Tuning a nanobody against a bacterial phosphatase

The target is a protein-tyrosine-phosphatase from Bacillota, possibly one domain of it: MIKVMFVCHGNICRSPMAEFIMKKLVSDCGLTDEFYIASSATSTEELGNPVYPPARSELAEHSIGCAGKTAVQLRKSDYEKYDYFIGMDTANIRNMNRIF

The starting binder is a nanobody (VHH): QVQLVESGGGSVQAGGSLRLSCAASGVTLSNYDIGWFRQAPGKQREFVAAIFRRDGKTYYADSVKGRFTITRDNAKNTMYLQMDSLKPEDTAVYYCNAYISDPDEPEIDYWGQGTQVTVSS

The predicted pose of the binder on its target:
Amino acid sequence: MIKVMFVCHGNICRSPMAEFIMKKLVSDCGLTDEFYIASSATSTEELGNPVYPPARSELAEHSIGCAGKTAVQLRKSDYEKYDYFIGMDTANIRNMNRIF
Amino acid sequence: QVQLVESGGGSVQAGGSLRLSCAASGVTLSNYDIGWFRQAPGKQREFVAAIFRRDGKTYYADSVKGRFTITRDNAKNTMYLQMDSLKPEDTAVYYCNAYISDPDEPEIDYWGQGTQVTVSS
């Protein structure tokens, strides 16, 4: 099983979009059991908030749901739990390095 | 039974103002992420404005930012959209929405029936 964590600043827009797009792609390829896909924030600004409504609408236009998603924080302990950490910009990468 | 009822729509000339209301029953709006969407003929429904329940943050579509204001009156269980400097491009059916997404819970996504806004030049 390959474990992937997408990361952005607030975890309400870019990283949730990546998470659910990848979940859809993996499902379409019949590989759902081979991946564990999640997303989280480098900040606390949006914790507990849902996916940003325009991002949710964009996903829905492509028949991609995001049910159950709320913003969560990237934790130091996640380093040992995931195989890949994918940032959405260079600031995400710097902030991940500070947390790990 | 959950009901979201929009009102305040109508016809107005460009540059005018309207205030839409969304009255809720069967739910307490302060427990939901709430917002306004609109749909013009032949177009996809598009986001207008939202208030998140957890922190009260507001978000606006770029096309309405600075002209529209979303507010909530918890005592009246009602959400509002103040629409100023209206343009013909704002002509659409406006829908209110109440949304919850929580881990391990069913998604909740309630919609009103819509109210027509027509802006003439």

The site centers on a target loop running from Glu45 to Tyr52, the helix after it with Pro53, Pro54 and Arg56, and a second loop from Cys66 to Thr70. The nanobody's CDR2 faces the first loop, CDR3 reaches the second, and framework Phe47 rests on the helix prolines. Residues are numbered sequentially along each chain, not by an antibody scheme. Every structure and outcome here is computed, and none is measured in a lab.

What happens with Arg54Lys in CDR2 and Ser101Trp in CDR3? The pair ranks far lower than the starting design, our current lead. Arg54 lies against the target's Gly48, and Ser101 hydrogen-bonds to the backbone of its Gly68 and Lys69. The variant finds no reliable pose. Tryptophan may be too bulky so near that backbone, but either swap could be responsible.

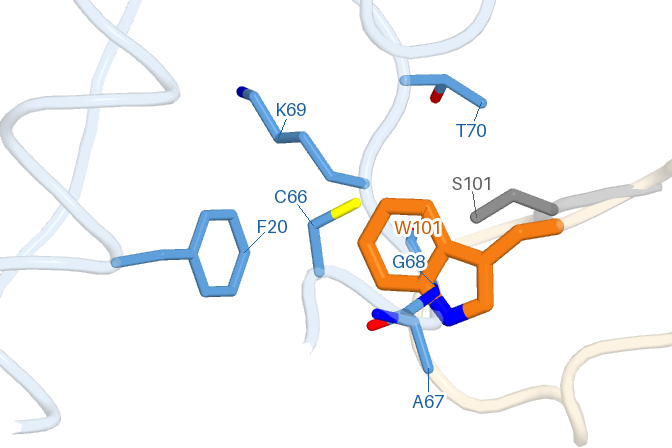
Ser101Trp laid onto the earlier pose near target Cys66 to Thr70, with the old side chain gray, the new one orange and the target blue. These views use one predicted model apiece and draw its polar contacts as dashes; only those that persist from model to model count as bonds in the text.

How do Phe52Met in CDR2 and Pro103Thr in CDR3 fare? The modelled interaction gets much weaker. Phe52 sits against the target's Asn49, Pro50 and Pro53, while Pro103 only grazes Gly68 and Thr70. No convincing complex emerges. Flat rings stack well on prolines, so methionine may fit less well, though losing Pro103 could also loosen CDR3.

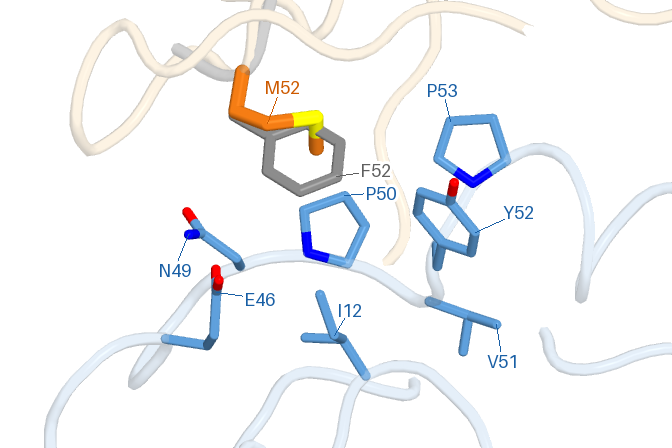
Phe52Met laid onto the earlier pose, by target Asn49, Pro50 and Pro53.

What about Ser101Lys with Asp109Glu, both in CDR3? This round underperforms badly in silico. Asp109 hardly meets the target's Arg56, and glutamate keeps its charge, whereas lysine replaces a short backbone-bonding side chain with a long, charged one. That makes lysine the likelier cause, but the new pose is too uncertain to check.

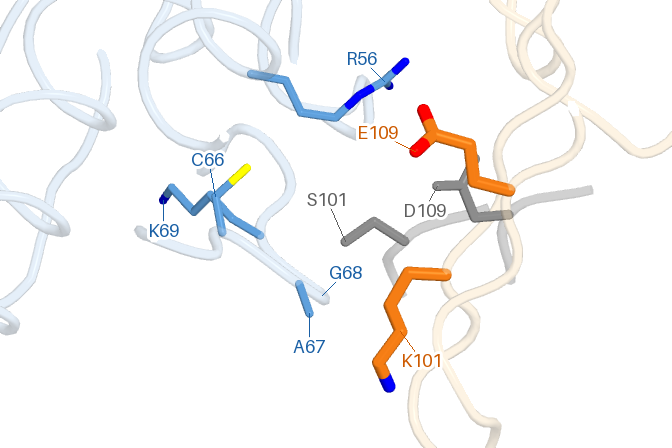
Ser101Lys and Asp109Glu, with target Arg56 and Cys66 to Lys69.

Where does Asp55Phe in CDR2, together with Ser101Arg, land? It ranks far worse. Asp55 hydrogen-bonds to the target's Asn49 but sits near the like charge of Glu46. Phenylalanine removes both features, and the binder has no dependable placement. Large residues at 101 keep accompanying big drops, although always alongside another swap.

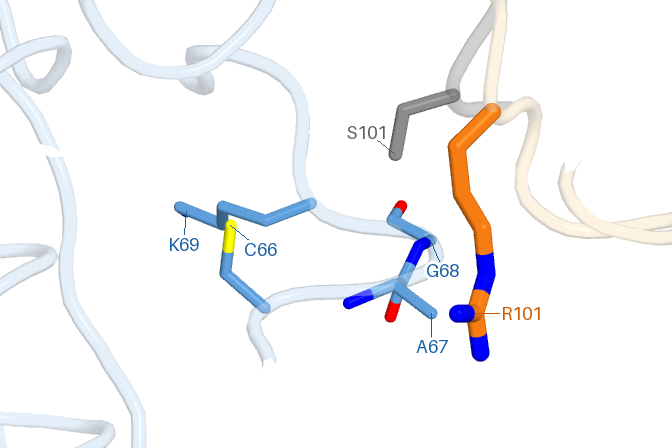
Ser101Arg laid onto the earlier pose, beside target Cys66 to Lys69.

What does Tyr99Glu in CDR3 do alone? The variant is predicted to bind much more weakly. Tyr99 leans on the target's Pro50 and Arg56. Glutamate might in principle pair with that arginine, yet no trustworthy pose forms, suggesting that the ring's broad surface matters more than a matching charge.

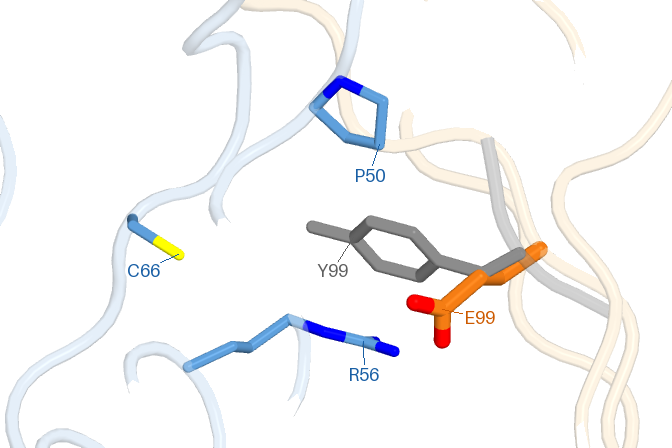
Tyr99Glu laid onto the earlier pose, near target Pro50 and Arg56.

How about Asp55Tyr and Tyr59His, both in CDR2? The ranking stays about level, so the starting design remains the current lead. Tyr55 trades the Asn49 bond and the charge repulsion for contact with the target's Glu45, Glu46 and Leu47. His59 does what tyrosine did, bonding to Glu46 and touching the target's Tyr52. Elsewhere, the binder's Phe37, Phe47 and Arg54 gain contacts, while its Lys57 and Ser101 lose backbone bonds to Glu45 and Lys69. The gains and losses seem to cancel.

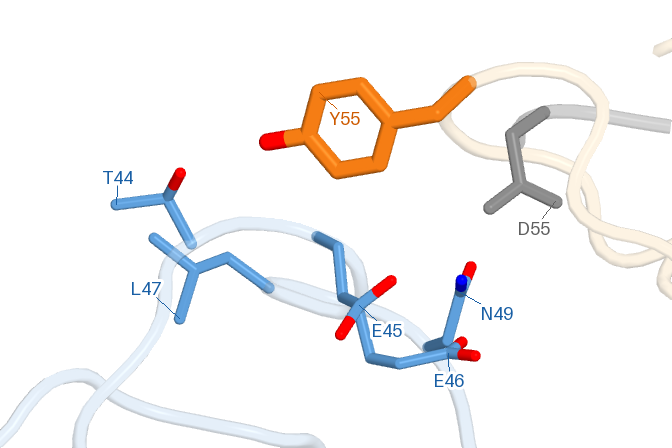
Asp55Tyr beside target Glu45, Glu46, Leu47 and Asn49.

What comes of Pro103Tyr by itself? It ranks far lower, with no credible pose. Proline's light touch on the target's Gly68 and Thr70 cannot explain so large a drop. It may instead hold CDR3 in shape, which would also fit the earlier threonine variant.

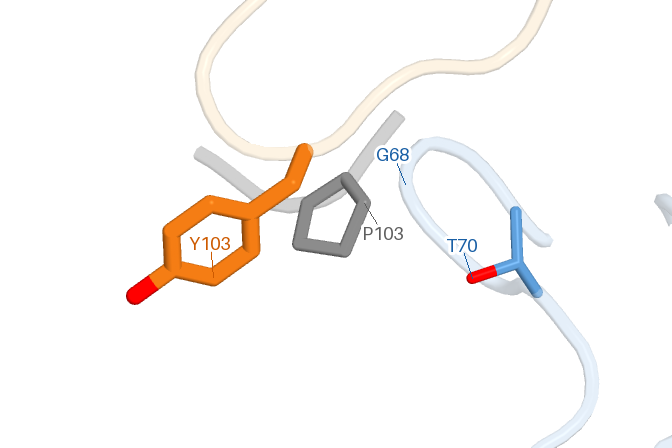
Pro103Tyr near target Gly68 and Thr70.

And Phe52Tyr with Asp55Arg? This pair is predicted to bind more tightly, and both swaps go into the current lead. The binder's new Tyr52 keeps Phe52's contacts with Asn49 and Pro50, exchanges Pro53 for Ile12, and hydrogen-bonds to the backbone of the target's Pro50 and Tyr52. Arg55 bonds to the backbone of Leu47 in place of aspartate's bond to Asn49, and removes a negative charge near Glu46. The binder's Lys57 also swaps its backbone bond to Glu45 for a salt bridge and settles against Glu46. Both swaps plausibly help, but this round cannot divide the credit.

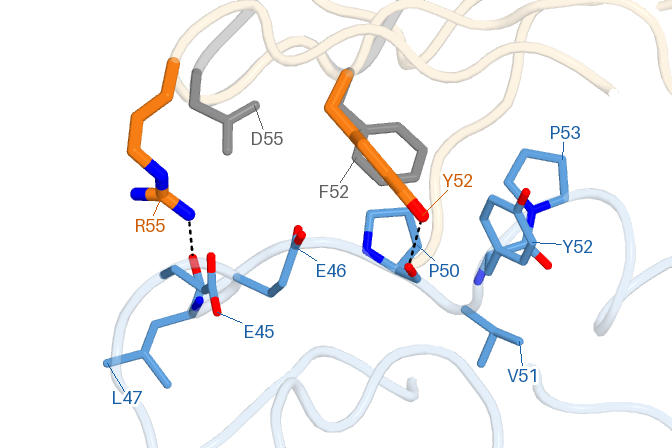
Phe52Tyr and Asp55Arg, with target Glu45 to Leu47 and Pro50 to Pro53.

What if the binder takes Tyr52Leu plus Glu107Val in CDR3? The modelled interaction gets far weaker. Leucine has neither the ring nor the hydroxyl that tyrosine offers around the target's Pro50, and valine replaces a charged residue resting on Ala67. With no clear pose, either loss could matter.

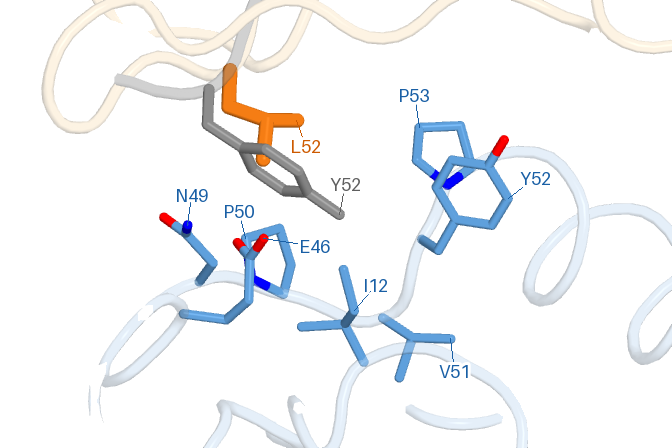
Tyr52Leu among target Ile12, Asn49, Pro50 and Tyr52.

How do the binder swaps Tyr52Ser and Tyr99Asn perform? They underperform by a wide margin in silico, leaving the placement unresolved. Both tyrosines touch the target's Pro50. The small polar replacements can still form hydrogen bonds, but probably cannot cover that nonpolar surface.

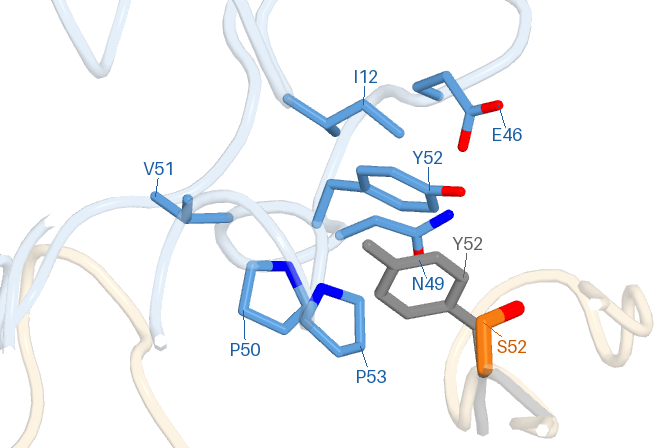
Tyr52Ser laid onto the earlier pose, near target Ile12, Asn49, Pro50 and Tyr52.

What is the effect of Glu107Trp alone? It ranks far worse. Tryptophan touches the target's Ala67 just as glutamate did, and the binder's Tyr52 even picks up Pro53. The contacts do not explain this result, though glutamate's charge or its role within CDR3 may matter.

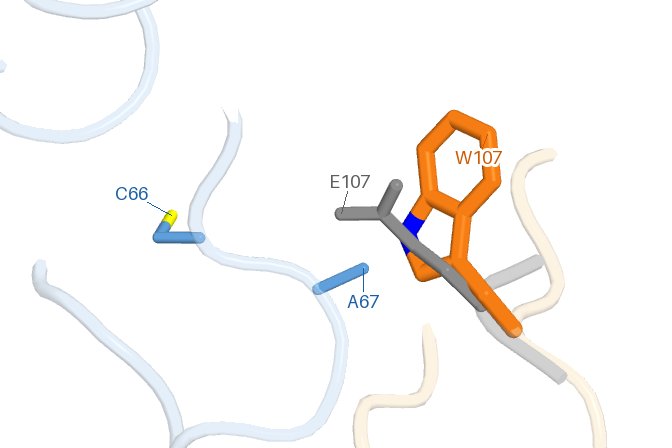
Glu107Trp next to target Cys66 and Ala67.

What about Asp33Phe in CDR1 with Asp102Ile in CDR3? The variant is predicted to bind far more weakly, and its pose is uncertain. Asp33 lies against the target's Pro50, while Asp102 just brushes Gly68 and Thr70. A further ring might crowd a proline already flanked by two binder tyrosines, but the isoleucine could equally be at fault.

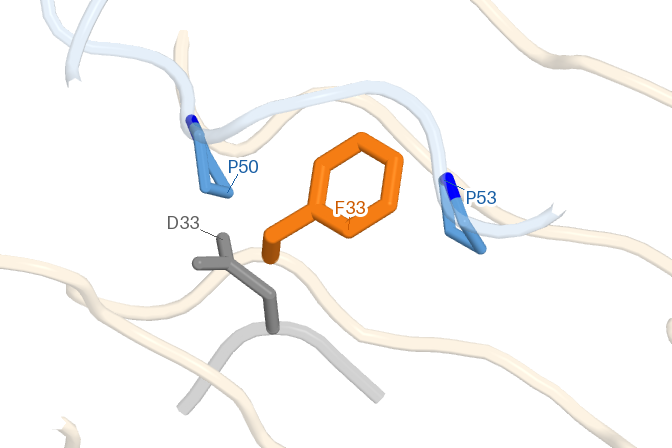
Asp33Phe near target Pro50 and Pro53.

Where do Tyr99Gln and Glu107Ile leave the design? It ranks much lower. The binder shifts: Gln99 hydrogen-bonds to the target's Arg56 but gives up tyrosine's contact with Pro50, and residue 107 moves from Ala67 to Ala60 and Ser63. The binder's Asp33 leaves Pro50 for a salt bridge with Arg56, and its Tyr52 loses Ile12 and Asn49 while gaining a backbone bond to Val51. The new polar links apparently cannot make up for the lost packing.

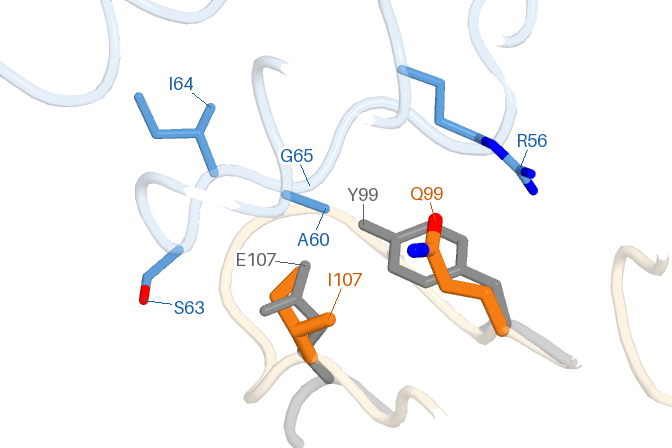
Glu107Ile and Tyr99Gln, with the old binder laid onto the new pose near target Arg56, Ala60 and Ser63.

What does Asp102Gly do? The modelled interaction is essentially unchanged, and the swap is not kept. Glycine skims the target's Gly68 and Thr70 as aspartate did, so this side chain seems to contribute little. That points tentatively to Asp33Phe in the earlier pair, though isoleucine need not behave like glycine.

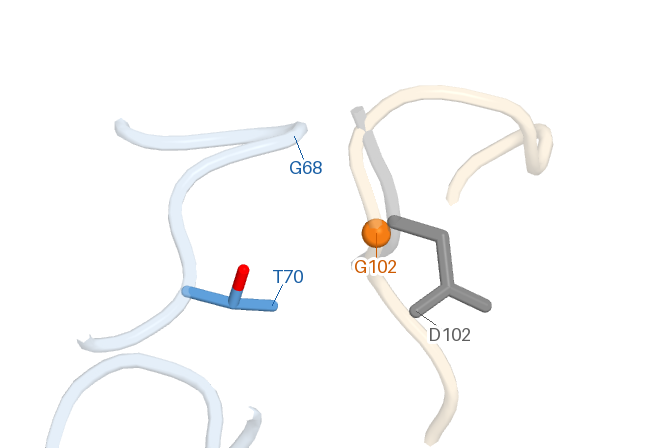
Asp102Gly near target Gly68 and Thr70.

How does Arg55Gly compare with the current lead? It ranks lower. Arginine's bond to the backbone of the target's Leu47 disappears, and glycine makes no lasting contact, although the binder's Tyr52 gains Pro53. Since glycine is also free of aspartate's negative charge, arginine appears to offer more than relief from repulsion.

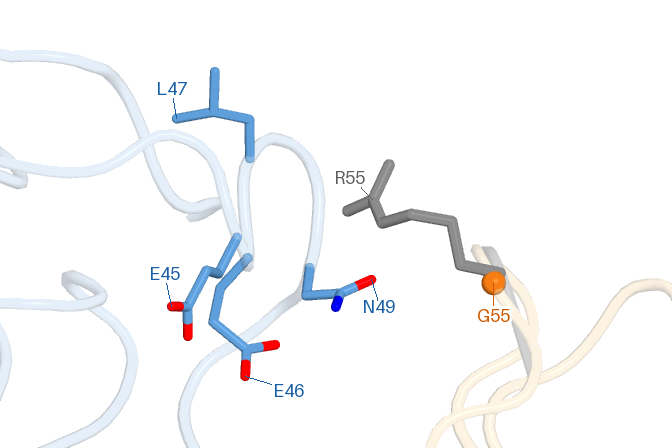
Arg55Gly beside target Glu45 to Leu47 and Asn49.

What happens with Ser101Asn? It outperforms the current lead in silico and is carried forward. In that lead, serine bonds only to the backbone of the target's Gly68. Asparagine keeps this bond, adds one to the backbone of Cys66 and nestles against Ala67. Its compact amide seems to reach further along the loop without the bulk of tryptophan, lysine or arginine.

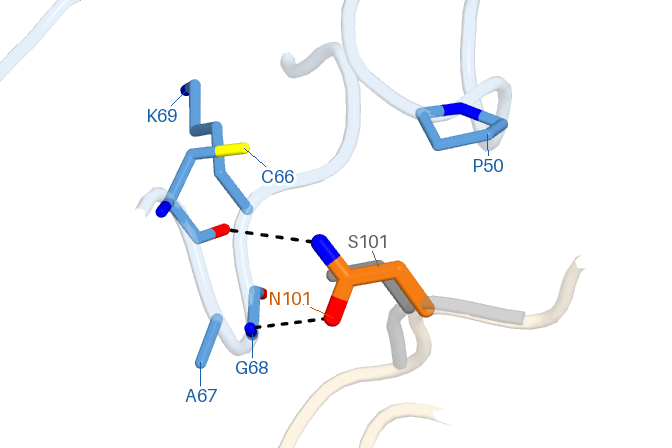
Ser101Asn with target Cys66, Ala67 and Gly68.

The best design overall carries Phe52Tyr, Asp55Arg and Ser101Asn. It ranks far higher than the start, though its predicted interface is only moderately certain.

Its sequence is: QVQLVESGGGSVQAGGSLRLSCAASGVTLSNYDIGWFRQAPGKQREFVAAIYRRRGKTYYADSVKGRFTITRDNAKNTMYLQMDSLKPEDTAVYYCNAYINDPDEPEIDYWGQGTQVTVSS

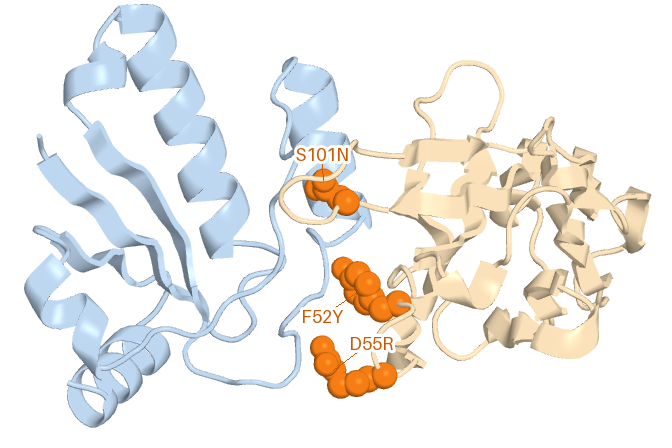
The whole final complex, with the target pale blue, the binder pale orange and the side chains that differ from the start as orange spheres.

For this target, the predictions favor aromatic cover over the proline-rich patch: tyrosines at binder positions 52 and 99 around the target's Pro50, with the hydroxyl at 52 available to bond to the backbone. The binder's Phe47, never varied, covers Pro53 and Pro54. Facing the acidic Glu45 and Glu46, they favor positive side chains, with Arg55 bonding to the backbone and the unchanged Lys57 forming salt bridges, while tyrosine or histidine at 59 can bond to Glu46. Along the target's Cys66 to Gly68, they favor a compact hydrogen-bonding residue at binder position 101, with asparagine the best of those tried.

The predictions argue against removing the ring at 99, stripping the side chain from 55, or replacing Pro103 or Glu107, modest as those two residues' contacts look. Nonaromatic residues at 52, large ones at 101 and phenylalanine at 33 also look unfavorable, though they appear only in paired swaps.